Engineer: The target is the DUF1902 domain-containing protein from Candidatus Competibacteraceae: MTTLEIRAIWDDEAQVWYSVSDEVPGLCVEARTLDELIDIATALTPELLEANRMTPVDPVQLHITAERTTLAKAA

The starting antibody Fv, numbered sequentially along each chain, is: VH: QVQLQESGPGLVKPSQTLSLTCSFSGFTSSSYGSSLGWIRQPSGKGLEWLAHILQLRKKFYNPSLKSRLTISKDTSKNQVSLKITSVTAADTAVYFCARIDLAFFIIDDWGQGTLVTVSS VL: DIQMTQSTSSLSASVGDRVTITCRASQDIKNFLSWYQQKPGKAVKLLIYYADSLESGVPSRFSGSGSGTDYTLTISSLQQEDFATYFCLQFLGHSITFGQGTKLEIK

Analyst: All structures and binding effects here are predictions, not measurements, and may be mistaken.

Engineer: What do heavy Leu56→Arg in CDR-H2 and light Phe32→Tyr in CDR-L1 do together?

Analyst: The variant scores level with the starting design, which remains the incumbent. Leu56 packs against target Val16, Glu30, Ala31 and Arg32. Arginine keeps only the Glu30 packing and backbone hydrogen bond, and brings positive charge near Arg32. Light Tyr32 retains target Pro25 but loses Asn52. New contacts from heavy Gln55 and Arg57 may compensate.

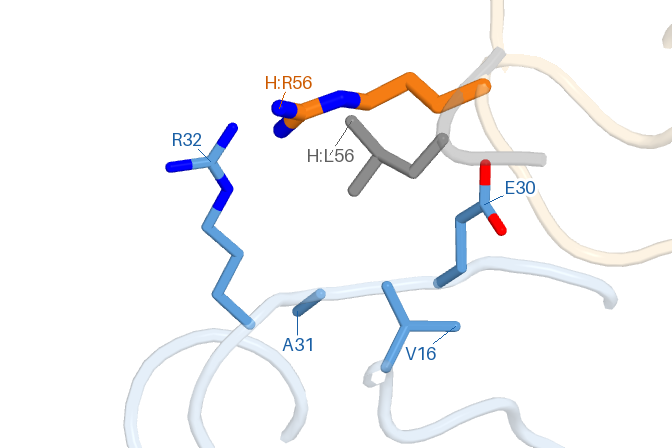
Heavy Leu56→Arg near Val16, Glu30, Ala31 and Arg32, with the old side chain gray, the new orange and target residues blue. Each close-up shows one of several predicted models, with close polar atoms joined by dashes; the description keeps to bonds found in a majority of the models.

Engineer: And heavy Gly33→Leu in CDR-H1 with heavy Arg57→Gly?

Analyst: This scores above the incumbent and replaces it. Leu33 brushes target Val29 and Leu44, where glycine had no steady contact. Gly57 trades arginine's glancing contacts for a backbone hydrogen bond to target Glu30. Either edit could be responsible.

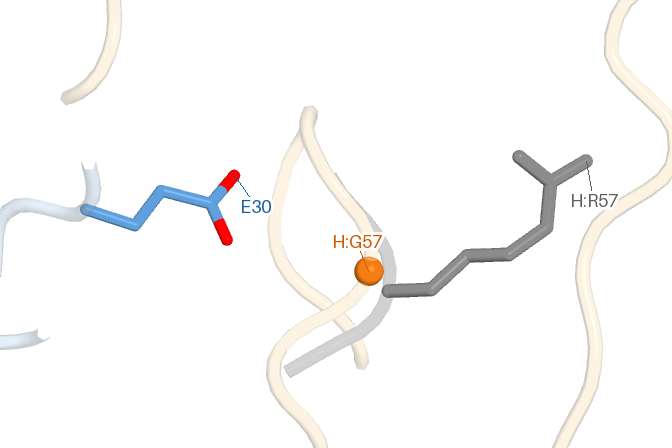
Heavy Arg57→Gly beside target Glu30.

Engineer: What about heavy Gly57→Arg with light Tyr50→Glu in CDR-L2?

Analyst: The pair scores below the incumbent. Position 57 loses its bond to target Glu30, while light Glu50 gives up tyrosine's backbone hydrogen bond with target Arg53 and only grazes Ala51 and Asn52. The two losses cannot be separated.

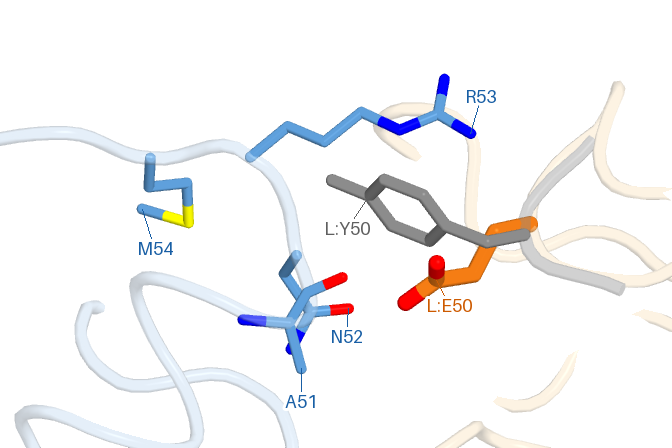
Light Tyr50→Glu with target Ala51, Asn52, Arg53 and Met54.

Engineer: How does heavy Leu56→Asn fare?

Analyst: It scores far below, with no reliable binding pose. Small, polar asparagine probably cannot replace leucine's packing across target Val16, Glu30, Ala31 and Arg32, whereas arginine's long aliphatic stem may supply some of it.

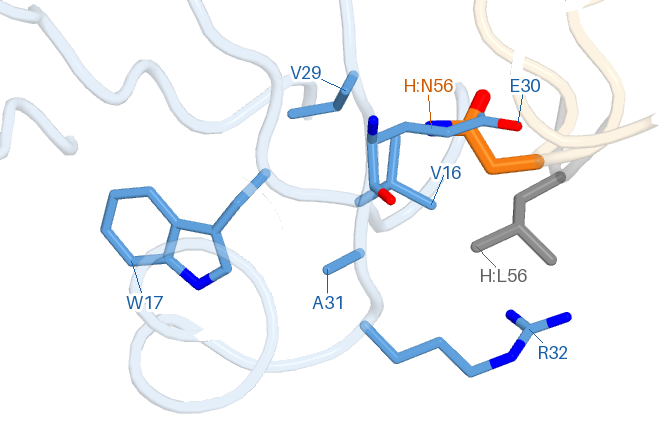
Heavy Leu56→Asn, overlaid on the earlier pose, near target Val16, Glu30, Ala31 and Arg32.

Engineer: And heavy Leu54→Asp, in the same loop?

Analyst: That scores far below the incumbent, and its placement on the target is uncertain. Leucine packs against target Glu30, so aspartate would likely put two repelling negative charges together.

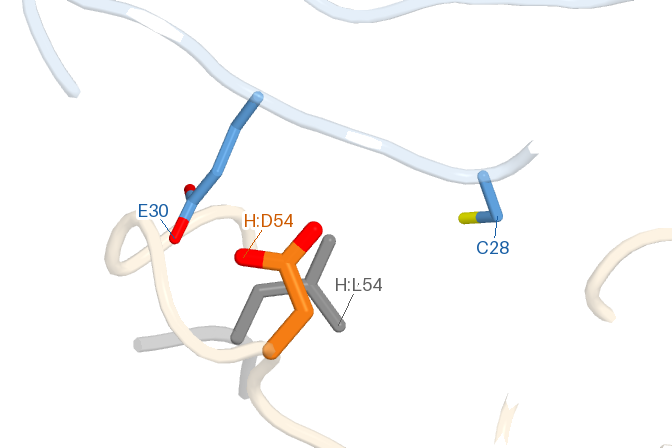
Heavy Leu54→Asp, overlaid on the earlier pose, near target Cys28 and Glu30.

Engineer: What happens with heavy Lys58→Trp?

Analyst: The variant scores below. Tryptophan packs against target Tyr18, Cys28, Val29 and Glu30 and keeps the backbone bond to Glu30. However, lysine's salt bridge to target Asp11 disappears, as does heavy Phe60's contact with Tyr18. Broader packing apparently cannot repay those losses.

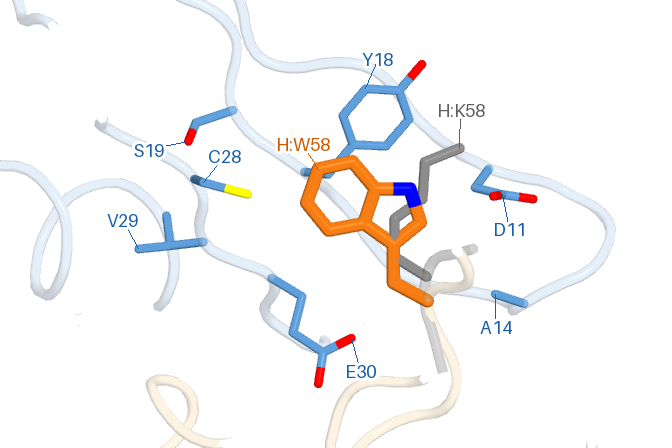
Heavy Lys58→Trp among target Asp11, Tyr18, Cys28, Val29 and Glu30.

Engineer: What does heavy Leu102→Phe do in CDR-H3?

Analyst: It scores above and becomes the incumbent. Both side chains rest on target Cys28, but a flat ring may cover it better. Heavy Leu33 also gains packing against target Leu48, so part of the benefit could be indirect.

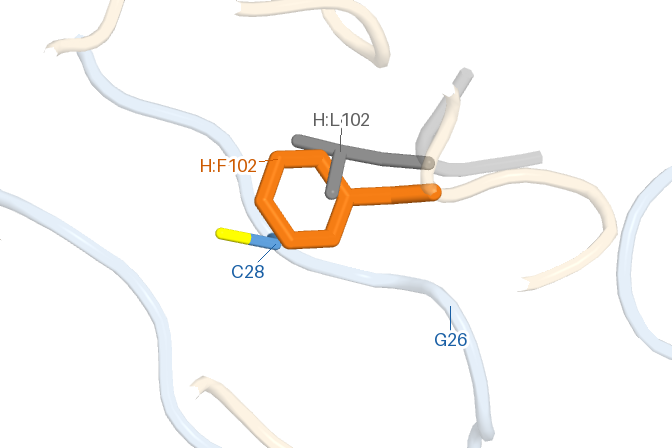
Heavy Leu102→Phe beside target Gly26 and Cys28.

Engineer: How about heavy Tyr32→Val with heavy Gly57→Trp?

Analyst: They score about even, so the incumbent stays. Position 32 moves from target helix residues Ile40 and Leu44 to Val29 on a strand. Trp57 packs against target Val16, Glu30 and Arg32 and bonds to Glu30 through the backbone, but heavy Leu56 loses most of its packing. The contacts seem merely redistributed.

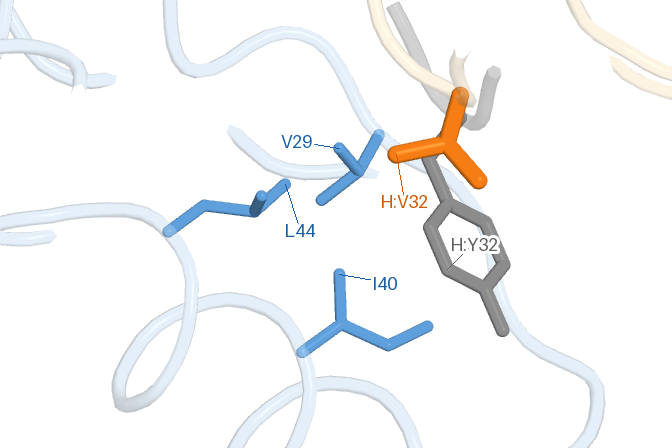
Heavy Tyr32→Val with target Val29, Ile40 and Leu44.

Engineer: And heavy Phe60→Leu?

Analyst: It scores below the incumbent. Phenylalanine lies against target Tyr18, while leucine makes no lasting contact. The ring's reach and aromatic face probably both matter.

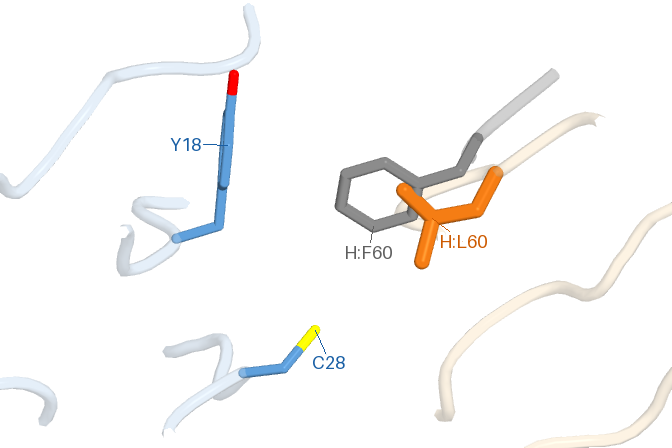
Heavy Phe60→Leu near target Tyr18 and Cys28.

Engineer: What comes of light Tyr50→Asp with light Asp52→Ser?

Analyst: The variant scores level and is not kept. Tyr50's hydrogen bond to the target Asn52 backbone and its packing on Asn52 and Arg53 give way to faint contacts. Ser52 loses the salt bridge to target Arg53. The contacts do not explain why this costs so little.

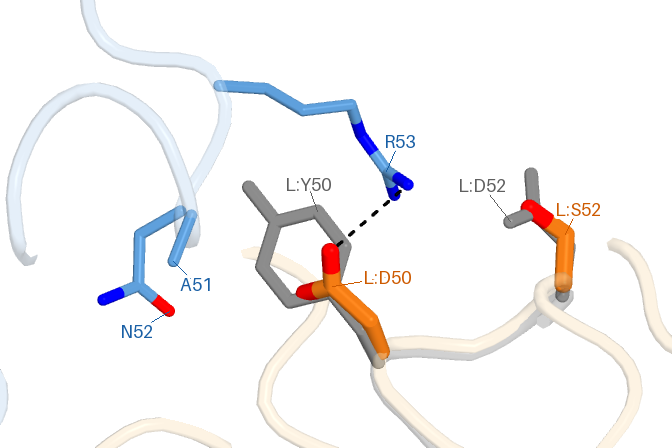
Light Tyr50→Asp and Asp52→Ser near target Ala51, Asn52 and Arg53.

Engineer: What about heavy Ala103→Leu?

Analyst: It ties with the incumbent, so alanine stays. Alanine skims target Leu48 and Asn52, and leucine skims Glu47, Leu48 and Ala51. The added bulk seems to find no pocket on this helix.

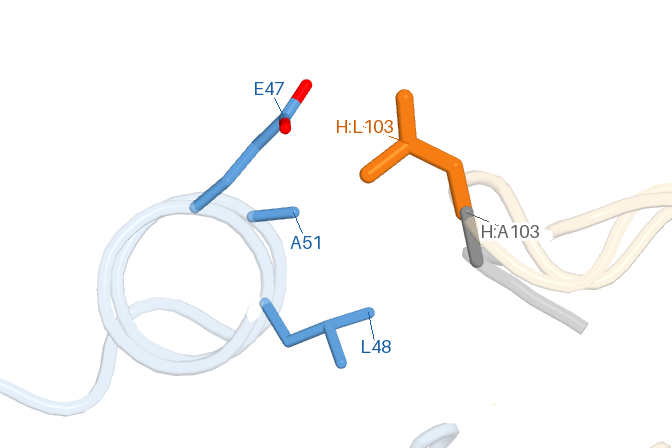
Heavy Ala103→Leu beside target Glu47, Leu48 and Ala51.

Engineer: And heavy Phe105→Leu?

Analyst: This scores above the incumbent and takes over. Both residues pack against the target loop at Pro25 and Gly26. Leucine may fit it more comfortably, though the contacts show no clear cause.

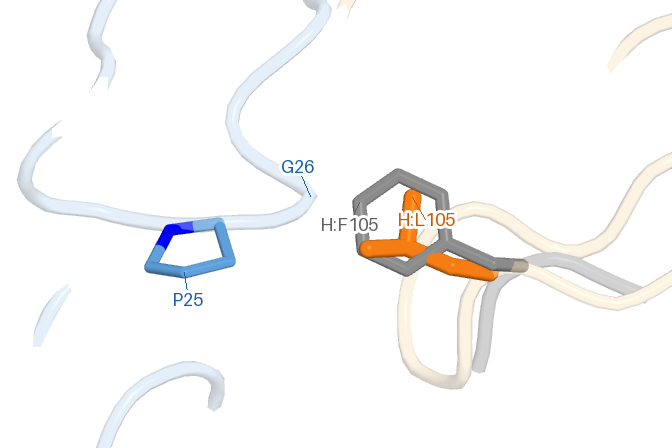
Heavy Phe105→Leu against target Pro25 and Gly26.

Engineer: How do heavy Gln55→Arg and heavy Phe102→Tyr fare together?

Analyst: They score above, and both join the incumbent. Position 55 keeps its backbone bond to target Glu30, and position 102 still covers target Gly26 and Cys28. Heavy Lys58 gains packing on Glu30, while heavy Leu54 loses Cys28. Positive charge near Glu30 might help, but neither edit is isolated.

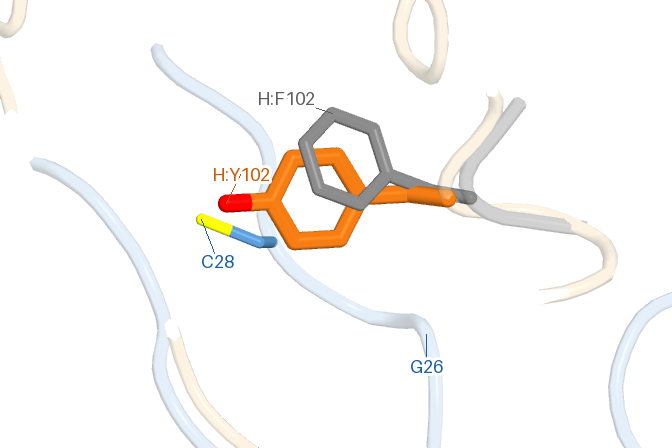
Heavy Phe102→Tyr beside target Gly26 and Cys28.

Engineer: What does heavy Leu54→Ala do?

Analyst: It scores below the incumbent. Alanine still touches target Glu30, but heavy Phe60 loses target Cys28. Leucine's bulk may support the surrounding packing, and removing it appears less damaging than introducing aspartate's charge.

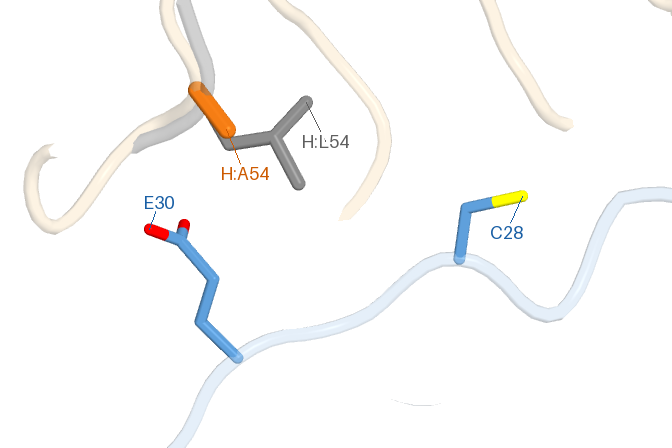
Heavy Leu54→Ala near target Cys28 and Glu30.

Engineer: And heavy Phe104→His?

Analyst: The two score alike, and phenylalanine stays. Histidine loses the packing against target Ala51, suggesting that this contact contributes little.

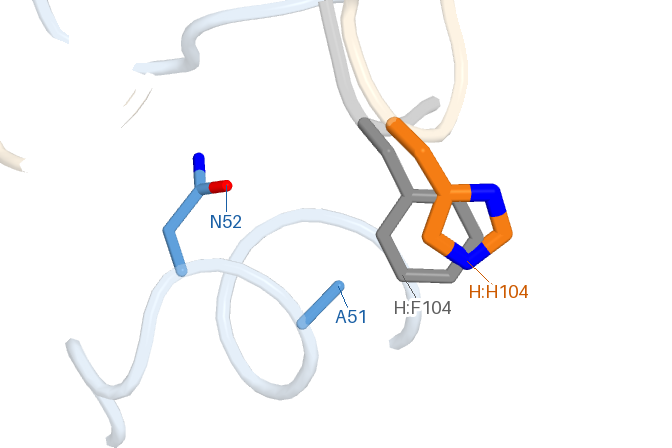
Heavy Phe104→His near target Ala51 and Asn52.

Engineer: What if heavy Leu54→Ala and heavy Leu56→Arg are combined?

Analyst: That variant scores far below. Ala54 hardly reaches target Glu30. Arg56 gains a salt bridge to target Glu36, but loses the Val16 and Ala31 packing and sits near positively charged Arg32. Heavy Phe60 also loses target Tyr18, and light Tyr50 its packing on Asn52. Arginine was tolerated earlier alongside Leu54, so losing both leucines may leave the loop too little support.

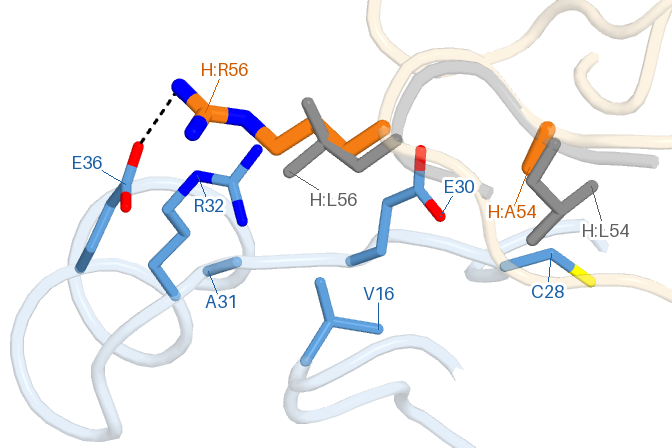
Heavy Leu54→Ala and Leu56→Arg among target Val16, Glu30, Ala31, Arg32 and Glu36.

Engineer: And light Phe32→Tyr alone?

Analyst: It scores level, leaving the incumbent in place. Either ring packs against target Pro25 and Asn52, and the hydroxyl adds no evident benefit.

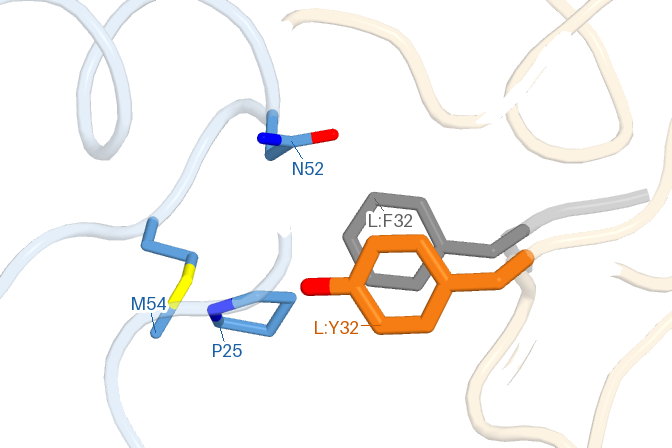
Light Phe32→Tyr with target Pro25, Asn52 and Met54.

Engineer: Which design is best overall?

Analyst: The incumbent, carrying heavy Gly33→Leu, Gln55→Arg, Arg57→Gly, Leu102→Tyr and Phe105→Leu. It scores far above the start, with a confidently predicted interface: VH: QVQLQESGPGLVKPSQTLSLTCSFSGFTSSSYLSSLGWIRQPSGKGLEWLAHILRLGKKFYNPSLKSRLTISKDTSKNQVSLKITSVTAADTAVYFCARIDYAFLIIDDWGQGTLVTVSS VL: DIQMTQSTSSLSASVGDRVTITCRASQDIKNFLSWYQQKPGKAVKLLIYYADSLESGVPSRFSGSGSGTDYTLTISSLQQEDFATYFCLQFLGHSITFGQGTKLEIK

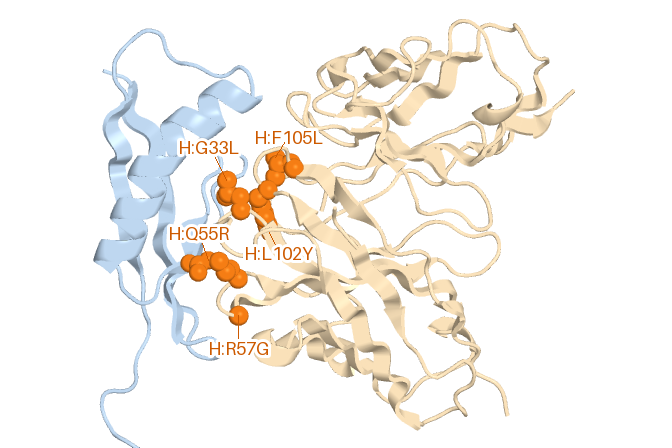
The final complex, with the target pale blue, the binder pale orange and changed side chains as orange spheres.

Engineer: What does this target want from a binder?

Analyst: The predictions favor CDR-H2 lying along the target strand around Glu30, with backbone hydrogen bonds from heavy positions 55 to 58. They favor leucines at heavy 54 and 56, lysine at heavy 58 to pair with target Asp11, and an aromatic ring at heavy 60 against target Tyr18.

In CDR-H3, they favor an aromatic at heavy 102 over target Cys28 and leucine at heavy 105 against Pro25 and Gly26. Heavy Leu33, packed against target Leu44 and Leu48, is supported only jointly with Gly57, and heavy Arg55 only with Tyr102. Heavy 103 and 104 and light 32 tolerate the substitutions tried.

The predictions argue against an acid or a small side chain at heavy 54, a short polar one at heavy 56, replacing both leucines at once, and trading the Asp11 salt bridge for bulk.